Scientist: The target is an ATP-binding protein from Candidatus Competibacteraceae.

Target sequence: MKSKVALVKNIQRLLDAYGVVETAEAGAERMVLLHGATGTGKSTALLHLMNQTDAIYVEASPAWTLNSMYRAIVAAIGADPRGRSADLERYIVEEMGKRSRPLFVDEIDHILLPGATSTLRMLEALRSIHDKSRMPIVMVGMDRIEQKIRLREQLARRVFQWVKFTDLDRDDARTVADTLCDIPIADDWLDAVFAATKGRISYISHNIKKARSRARSNRWSEINLDAWGGNIFVVNK

Starting binder: MEKLTEEEADLLEEARDMMEFVQGIKSEEQADRVFKVIYQIFARRFRRNGIDDLEKIEKLFEKLKKEFI

The predicted pose of the binder on its target:
Amino acid sequence: MKSKVALVKNIQRLLDAYGVVETAEAGAERMVLLHGATGTGKSTALLHLMNQTDAIYVEASPAWTLNSMYRAIVAAIGADPRGRSADLERYIVEEMGKRSRPLFVDEIDHILLPGATSTLRMLEALRSIHDKSRMPIVMVGMDRIEQKIRLREQLARRVFQWVKFTDLDRDDARTVADTLCDIPIADDWLDAVFAATKGRISYISHNIKKARSRARSNRWSEINLDAWGGNIFVVNK
Amino acid sequence: MEKLTEEEADLLEEARDMMEFVQGIKSEEQADRVFKVIYQIFARRFRRNGIDDLEKIEKLFEKLKKEFI
Repeated sequence: MKSKVALVKNIQRLLDAYGVVETAEAGAERMVLLHGATGTGKSTALLHLMNQTDAIYVEASPAWTLNSMYRAIVAAIGADPRGRSADLERYIVEEMGKRSRPLFVDEIDHILLPGATSTLRMLEALRSIHDKSRMPIVMVGMDRIEQKIRLREQLARRVFQWVKFTDLDRDDARTVADTLCDIPIADDWLDAVFAATKGRISYISHNIKKARSRARSNRWSEINLDAWGGNIFVVNK
Repeated sequence: MEKLTEEEADLLEEARDMMEFVQGIKSEEQADRVFKVIYQIFARRFRRNGIDDLEKIEKLFEKLKKEFI
């Protein structure tokens, strides 16, 4: 079985951070914050890690209460989400620990809304879950969430590993190209698309696939600027 | 056959990339869970791009899913 995930530095940093919390001593904090701008590959990296860990995945909602957060997690496990919050928490803790399933909470920005005494309650509930289950929790959000958490000392102490996804460097762009395309990609074309996209993996990947499709249709033996012929790179989403 | 907008086609291509993760999963139960997560991400991306017709989103996802089963 082979993964078709380009192992760029962002993904390696996430895998390393997860390994640290997975092997942490009893009583250590096991919460990871993954943050980065849209299009930096967070979803792909989560899916990669989820395949390796059989994680429970939930998407945070601005409408969440503590009870509805527990209901969402129980539903993601595949069970009936009825019951009182204490019963739901106990079930979540038991299933995570028994089956060795970590919890991924995507869109964590949604529970950090203004007026947020509930933010501390939600994060303390997540902390309680990881303490009792001894399973990691990975929270995922946009870049700005790091600053919001760091400004609040009682929240910042709960995050053991901080993982920032950044735009690719040029070496990573080559890794992506070689992973995604079986037709040779010349450095001149790759330099051009890298400059146009400013290292954003979502745009780089899209253009590589567009070029692969065109090369197959025109039977190019190499993707290069001469063959590309002044075609426009896609850079806005 | 309905024509897709350029945005819809781009979003579908992103979903195809995510579907490749299912190809390697041996457990049917784990594969089903991963499909559900991919659908959640897929639907969210459509809504963020102003495409909020749930029935259309589900039809597009099911067509895409058939390519990988």

Colleague: Every structure and outcome here is a computed prediction, not a laboratory measurement.

Scientist: What does F21I+I41T+R44M do to the binder?

Colleague: F21, on the first helix, lies against target V5, T44, L47, H48 and N51. On the second, I41 touches target S43, and R44 forms salt bridges with target E59, D106 and E107. Computed binding goes down sharply, leaving no reliable placement. Losing both an aromatic ring and a charge may be responsible.

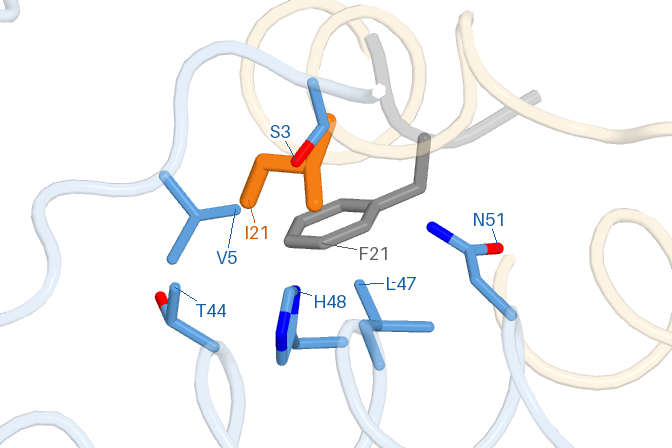
Binder edit F21I near target V5, L47 and H48, with the old side chain gray, the new orange and target residues blue. Each close-up shows one of several predicted models, with close polar atoms joined by dashes; the text counts only contacts that most of the models share.

Scientist: And F21Y+V34I+I41T?

Colleague: Besides F21 and I41, this changes V34, which grazes target M50 and N51. The variant underperforms in silico. Y21 hydrogen-bonds to the target's H48 backbone and I34 meets M50 and N51, but Y21 loses target T44 and N51, and T41 has no steady partner. Those losses may outweigh the gains.

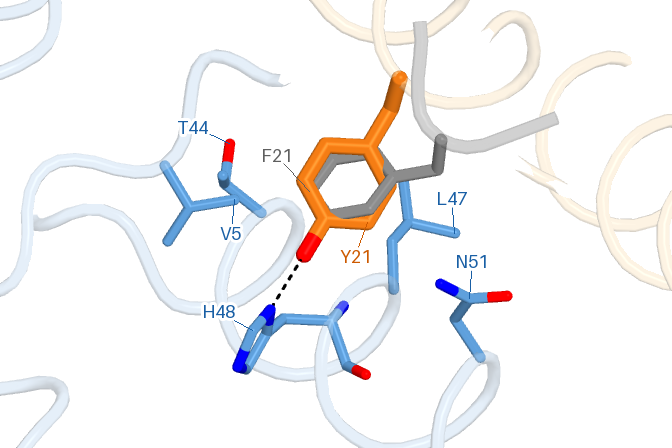
F21Y beside target T44, H48 and N51.

Scientist: What about G24P+Q30K+Q40P?

Colleague: Loop residue G24 has no lasting contact. On the second helix, Q30 brushes target M50, N51 and D54, and Q40 rests on target Y57. This is predicted to be very harmful, with no trustworthy arrangement. Proline restricts loops and disrupts helices, so the fold may suffer.

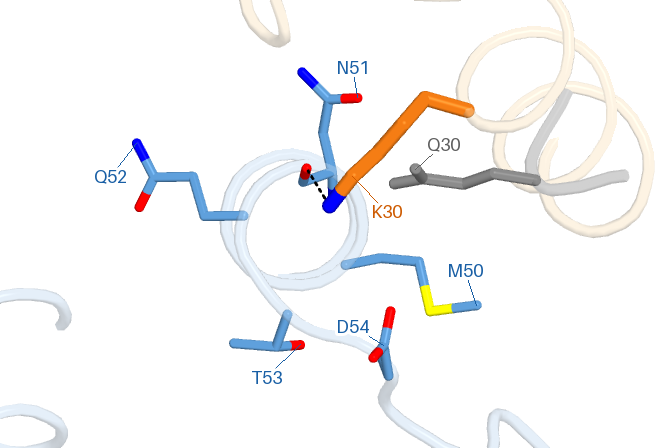
Q30K near target M50, N51 and D54.

Scientist: How does D17E+F21D+V37T fare?

Colleague: D17 pairs with target K209, F21 covers the patch around target L47, and V37 sits against target M50 and Y57. It comes out far behind in the prediction, and its position is uncertain. Polar groups at 21 and 37 plausibly suit those greasy surfaces poorly.

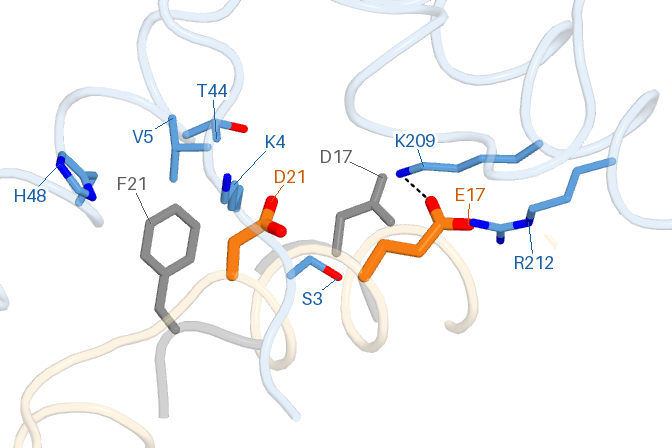
F21D and D17E with target V5, H48 and K209.

Scientist: And Q30K alone?

Colleague: The glutamine only skims the target around N51. With lysine, the modelled interaction gets stronger, and this becomes the parent. K30 hydrogen-bonds to the target backbone at M50, N51 and T53. A target helix ends there, and its exposed carbonyls probably welcome a positive charge. So the lysine is unlikely to explain the failure alongside the prolines.

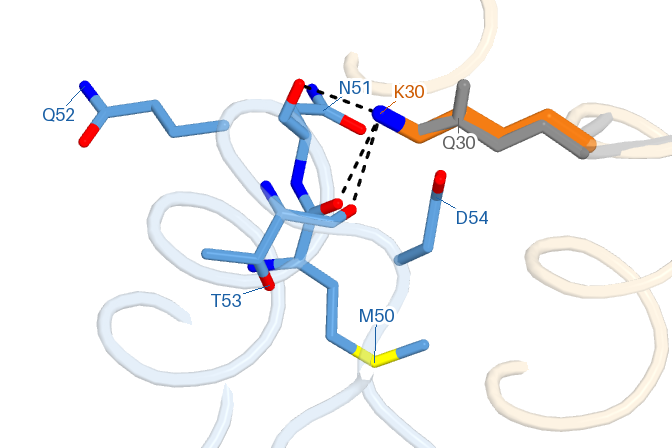
Q30K beside target M50, N51 and T53.

Scientist: What happens with E13V+R48Y?

Colleague: E13, on the first helix, lightly touches target K209, while R48, on the second, forms a salt bridge with target E107. Computed binding goes down. V13 meets target H206, and Y48 hydrogen-bonds to target E107 and H110. These neutral contacts may not repay the lost charges.

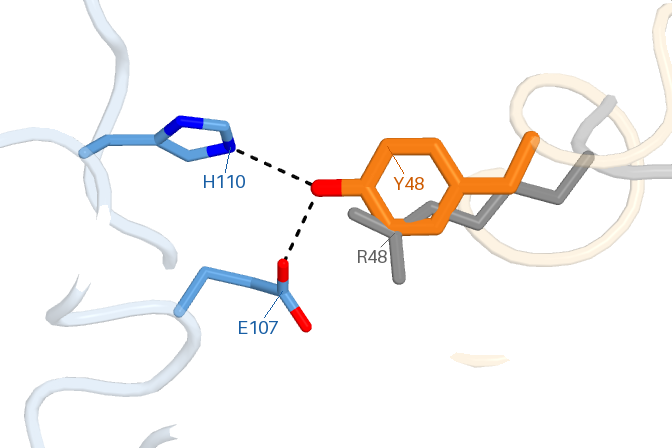
R48Y with target E107 and H110.

Scientist: How about D10N+F21H?

Colleague: D10, on the first helix, grazes target H206, and F21 contacts target V5, T44, L47 and H48. The pair is predicted to be harmless but no help, so the parent stays. N10 remains marginal, while H21 keeps V5, T44 and the backbone hydrogen bond to target N51. Histidine's flat ring seems an adequate substitute.

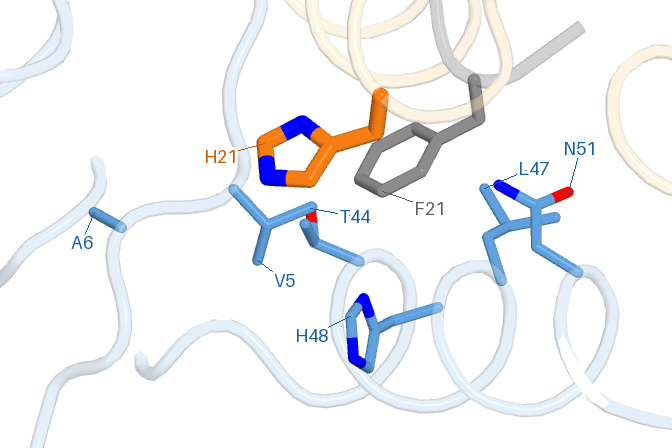
F21H near target V5, T44 and N51.

Scientist: And A15G+F21H?

Colleague: A15, also on the first helix, has no steady partner, and F21 sits as before. This variant outperforms in silico and becomes the parent. H21 retains the phenylalanine's contacts, and G15 stays off the target. Elsewhere, binder D10 gains a salt bridge with target K237, and binder I41 reaches target L47. Glycine may let the helix settle differently, but neither edit is isolated.

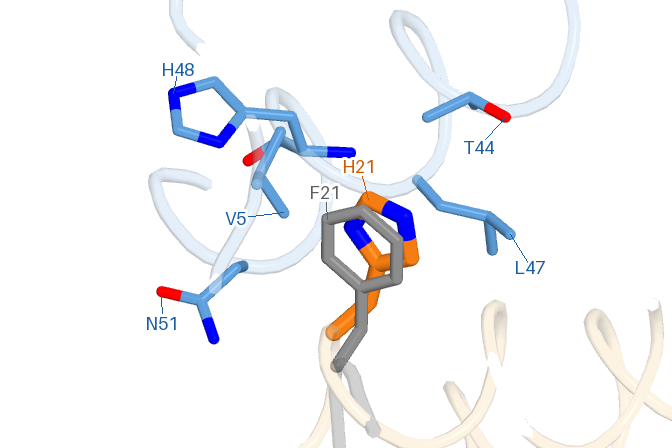
F21H among target V5, T44, L47 and H48.

Scientist: What does V37I do?

Colleague: V37 nestles against target M50 and Y57. The modelled interaction gets much weaker. I37 touches the same residues, but binder D10 loses its salt bridge and binder H21 its backbone bond to target N51. Space seems tight enough that an extra methylene shifts the binder.

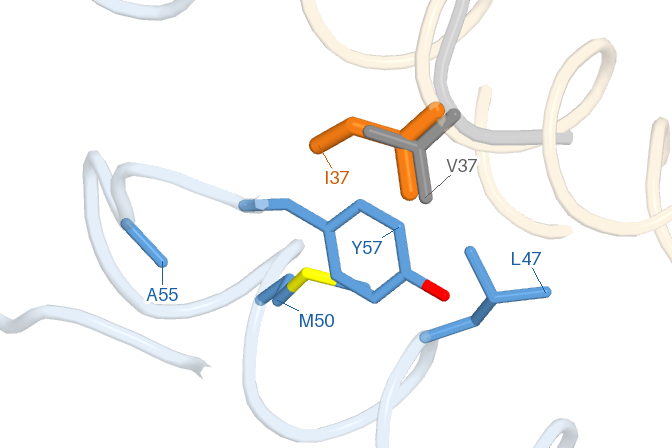
V37I beside target M50 and Y57.

Scientist: What about V22T+Q23K?

Colleague: V22, ending the first helix, brushes target N51, and the backbone of loop residue Q23 hydrogen-bonds to it. Computed binding is essentially unchanged, and neither edit is kept. T22 has no steady contact, while K23 lies along target M1, K2 and S3, perhaps an even trade.

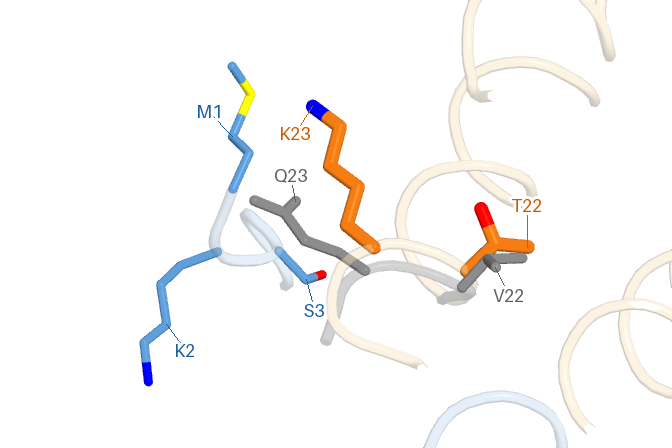
Q23K and V22T with target M1, K2 and S3.

Scientist: And R44L?

Colleague: R44 engages the target's acidic E59, D106 and E107. The edit is predicted to be very harmful. Leucine merely touches E107, and the salt bridges vanish. This cluster apparently needs a positive partner, which also fits the failure of the variant containing R44M.

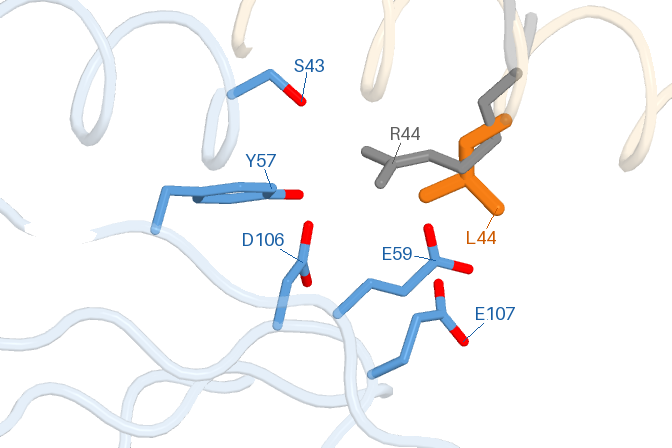
R44L facing target E59, D106 and E107.

Scientist: How does D10V+E20L+R45F fare?

Colleague: D10 touches target H206 and pairs with target K237. E20 on the first helix and R45 on the second only skim target S3 and S43, respectively. It comes out ahead in the prediction and becomes the parent. On the target, V10 meets S202, Y203 and H206, L20 covers S3, K4 and V5, and F45 rests on T44. Broader nonpolar contact probably repays the lost salt bridge, though the credit can't be divided.

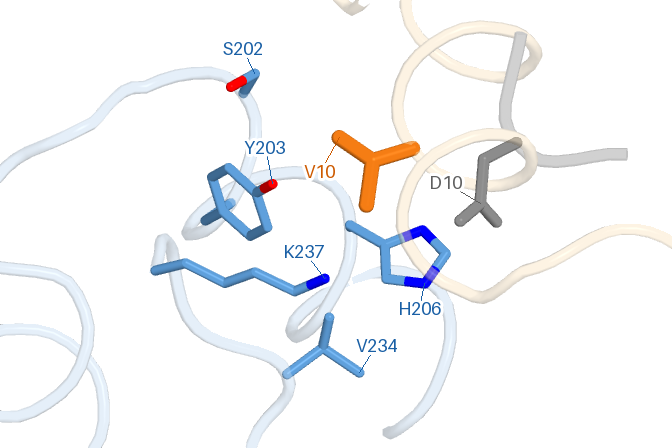
D10V near target S202, Y203 and H206.

Scientist: What about V34F?

Colleague: V34, on the second helix, scarcely reaches target L47 and M50. The variant underperforms in silico. F34 contacts target M50 and N51, but binder M18, H21 and Q23 each lose a partner. The bulk may push the first helix and loop aside, and the earlier variant with isoleucine here also fell behind.

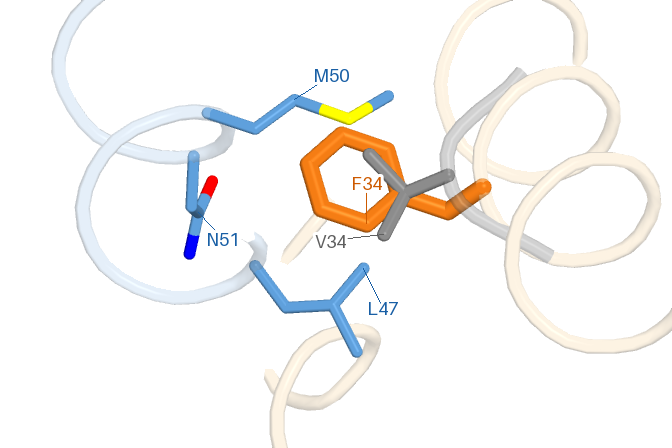
V34F with target L47, M50 and N51.

Scientist: And E13I+M18Q?

Colleague: E13 now forms a salt bridge with target K209, and M18, on the same helix, lies against target T44 and L47. Computed binding goes down steeply. I13 touches K209 without a charge, and Q18 keeps only L47. Binder V10 and E14 lose contacts too, suggesting that the first helix loosens.

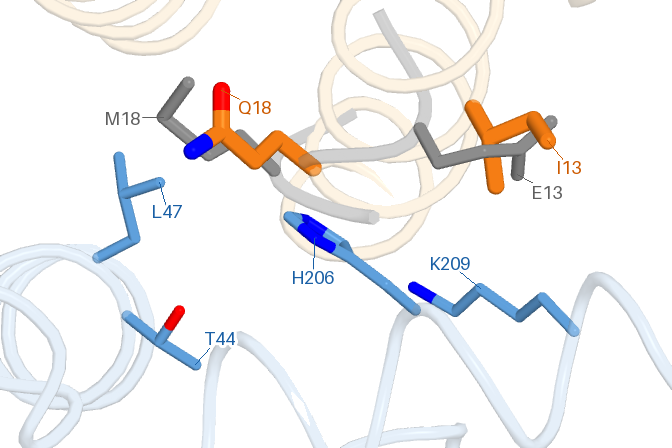
M18Q and E13I with target T44, L47 and K209.

Scientist: What happens with I38S+I41L?

Colleague: Both sit on the second helix and touch target L47, with I41 also reaching target S43 and Y57. The prediction stays about level, so the parent remains. S38 still meets L47, and L41 keeps S43 and L47. Position 38 seems forgiving, and leucine preserves the nonpolar character at 41.

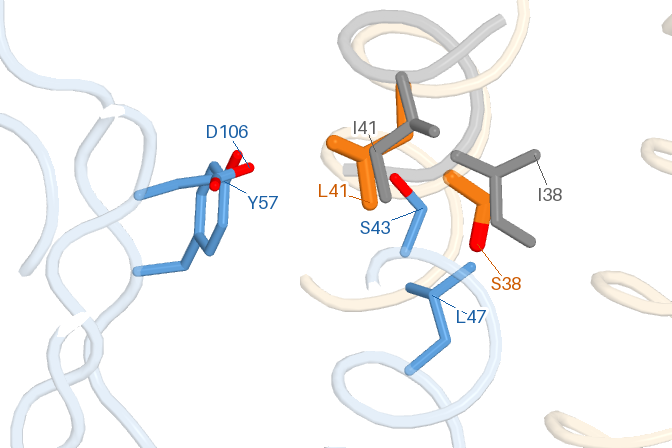
I41L and I38S near target S43, L47 and Y57.

Scientist: How about E13M+K30E+I38M?

Colleague: E13 pairs with target K209, and I38 touches target L47. K30 bonds to the target backbone around N51 and now pairs with target D54. The modelled interaction gets far weaker. On the target, M13 spreads over S205, H206 and K209, M38 keeps L47, and E30 hardly reaches N51. A negative charge facing carbonyls and an aspartate is a likely culprit, though a salt bridge is lost at 13 too.

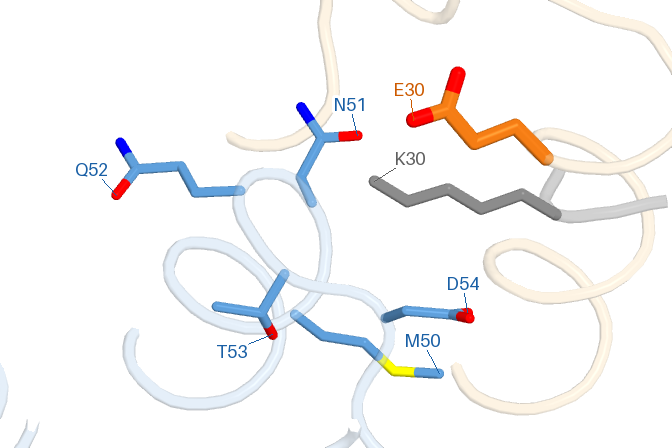
K30E beside target N51, T53 and D54.

Scientist: And E7D+I41N?

Colleague: E7, early in the first helix, grazes target Y203, while I41 contacts target S43, L47 and Y57. This comes out behind in the prediction. D7 bonds to target H206 and K210, and N41 hydrogen-bonds to S43 but leaves Y57. Binder E13 also loses its salt bridge. As with threonine, a polar residue at 41 may be costly.

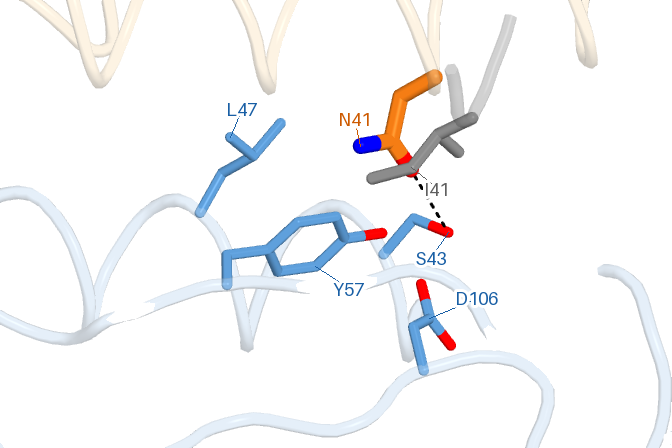
I41N with target S43, L47 and Y57.

Scientist: What does E6D do?

Colleague: E6, on the first helix, pairs with target K210 and touches target V234. Computed binding hardly moves, and the edit isn't kept. The shorter D6 retains only V234, so that salt bridge seems dispensable.

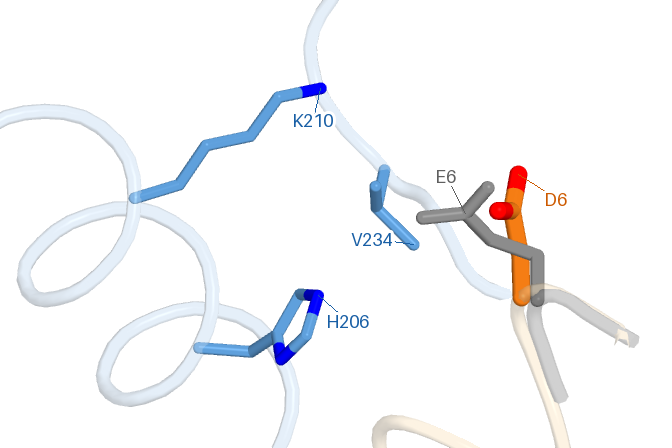
E6D near target K210 and V234.

Scientist: Which design is best overall?

Colleague: The parent carrying D10V+A15G+E20L+F21H+Q30K+R45F, which far outperforms the start in silico and has a confidently predicted interface.

Final binder: MEKLTEEEAVLLEEGRDMMLHVQGIKSEEKADRVFKVIYQIFARFFRRNGIDDLEKIEKLFEKLKKEFI

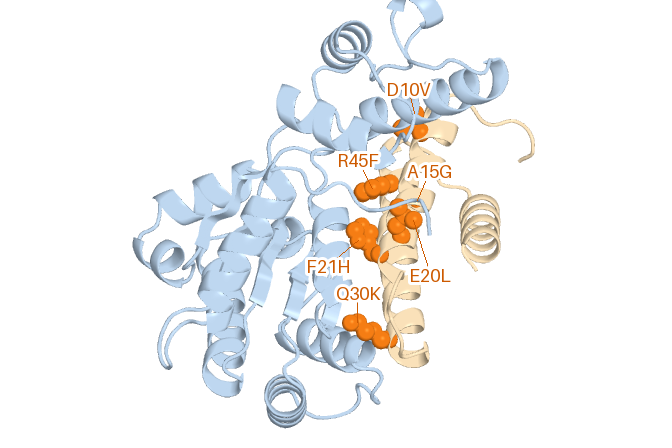
The final complex, with the target pale blue, the binder pale orange and side chains that differ from the start as orange spheres.

Scientist: What does this target want from a binder?

Colleague: The predictions favor positive charges at binder 44, facing target E59, D106 and E107, and at binder 30, facing the target backbone near N51. Single edits support both. Between them, the target surface around L47, M50 and Y57 suits valine at binder 37, isoleucine or leucine at 41, and probably methionine at 18. Binder 21 takes phenylalanine or histidine against target V5 and H48.

With less certainty, since the edits come in groups, they favor nonpolar residues at binder 10, 20 and 45, acids at 13 and 17 for target K209, and arginine at 48 for target E107. They argue against extra bulk at binder 34 or 37, losing the charge at 44, reversing it at 30, polar residues at 41, and proline in the loop or second helix.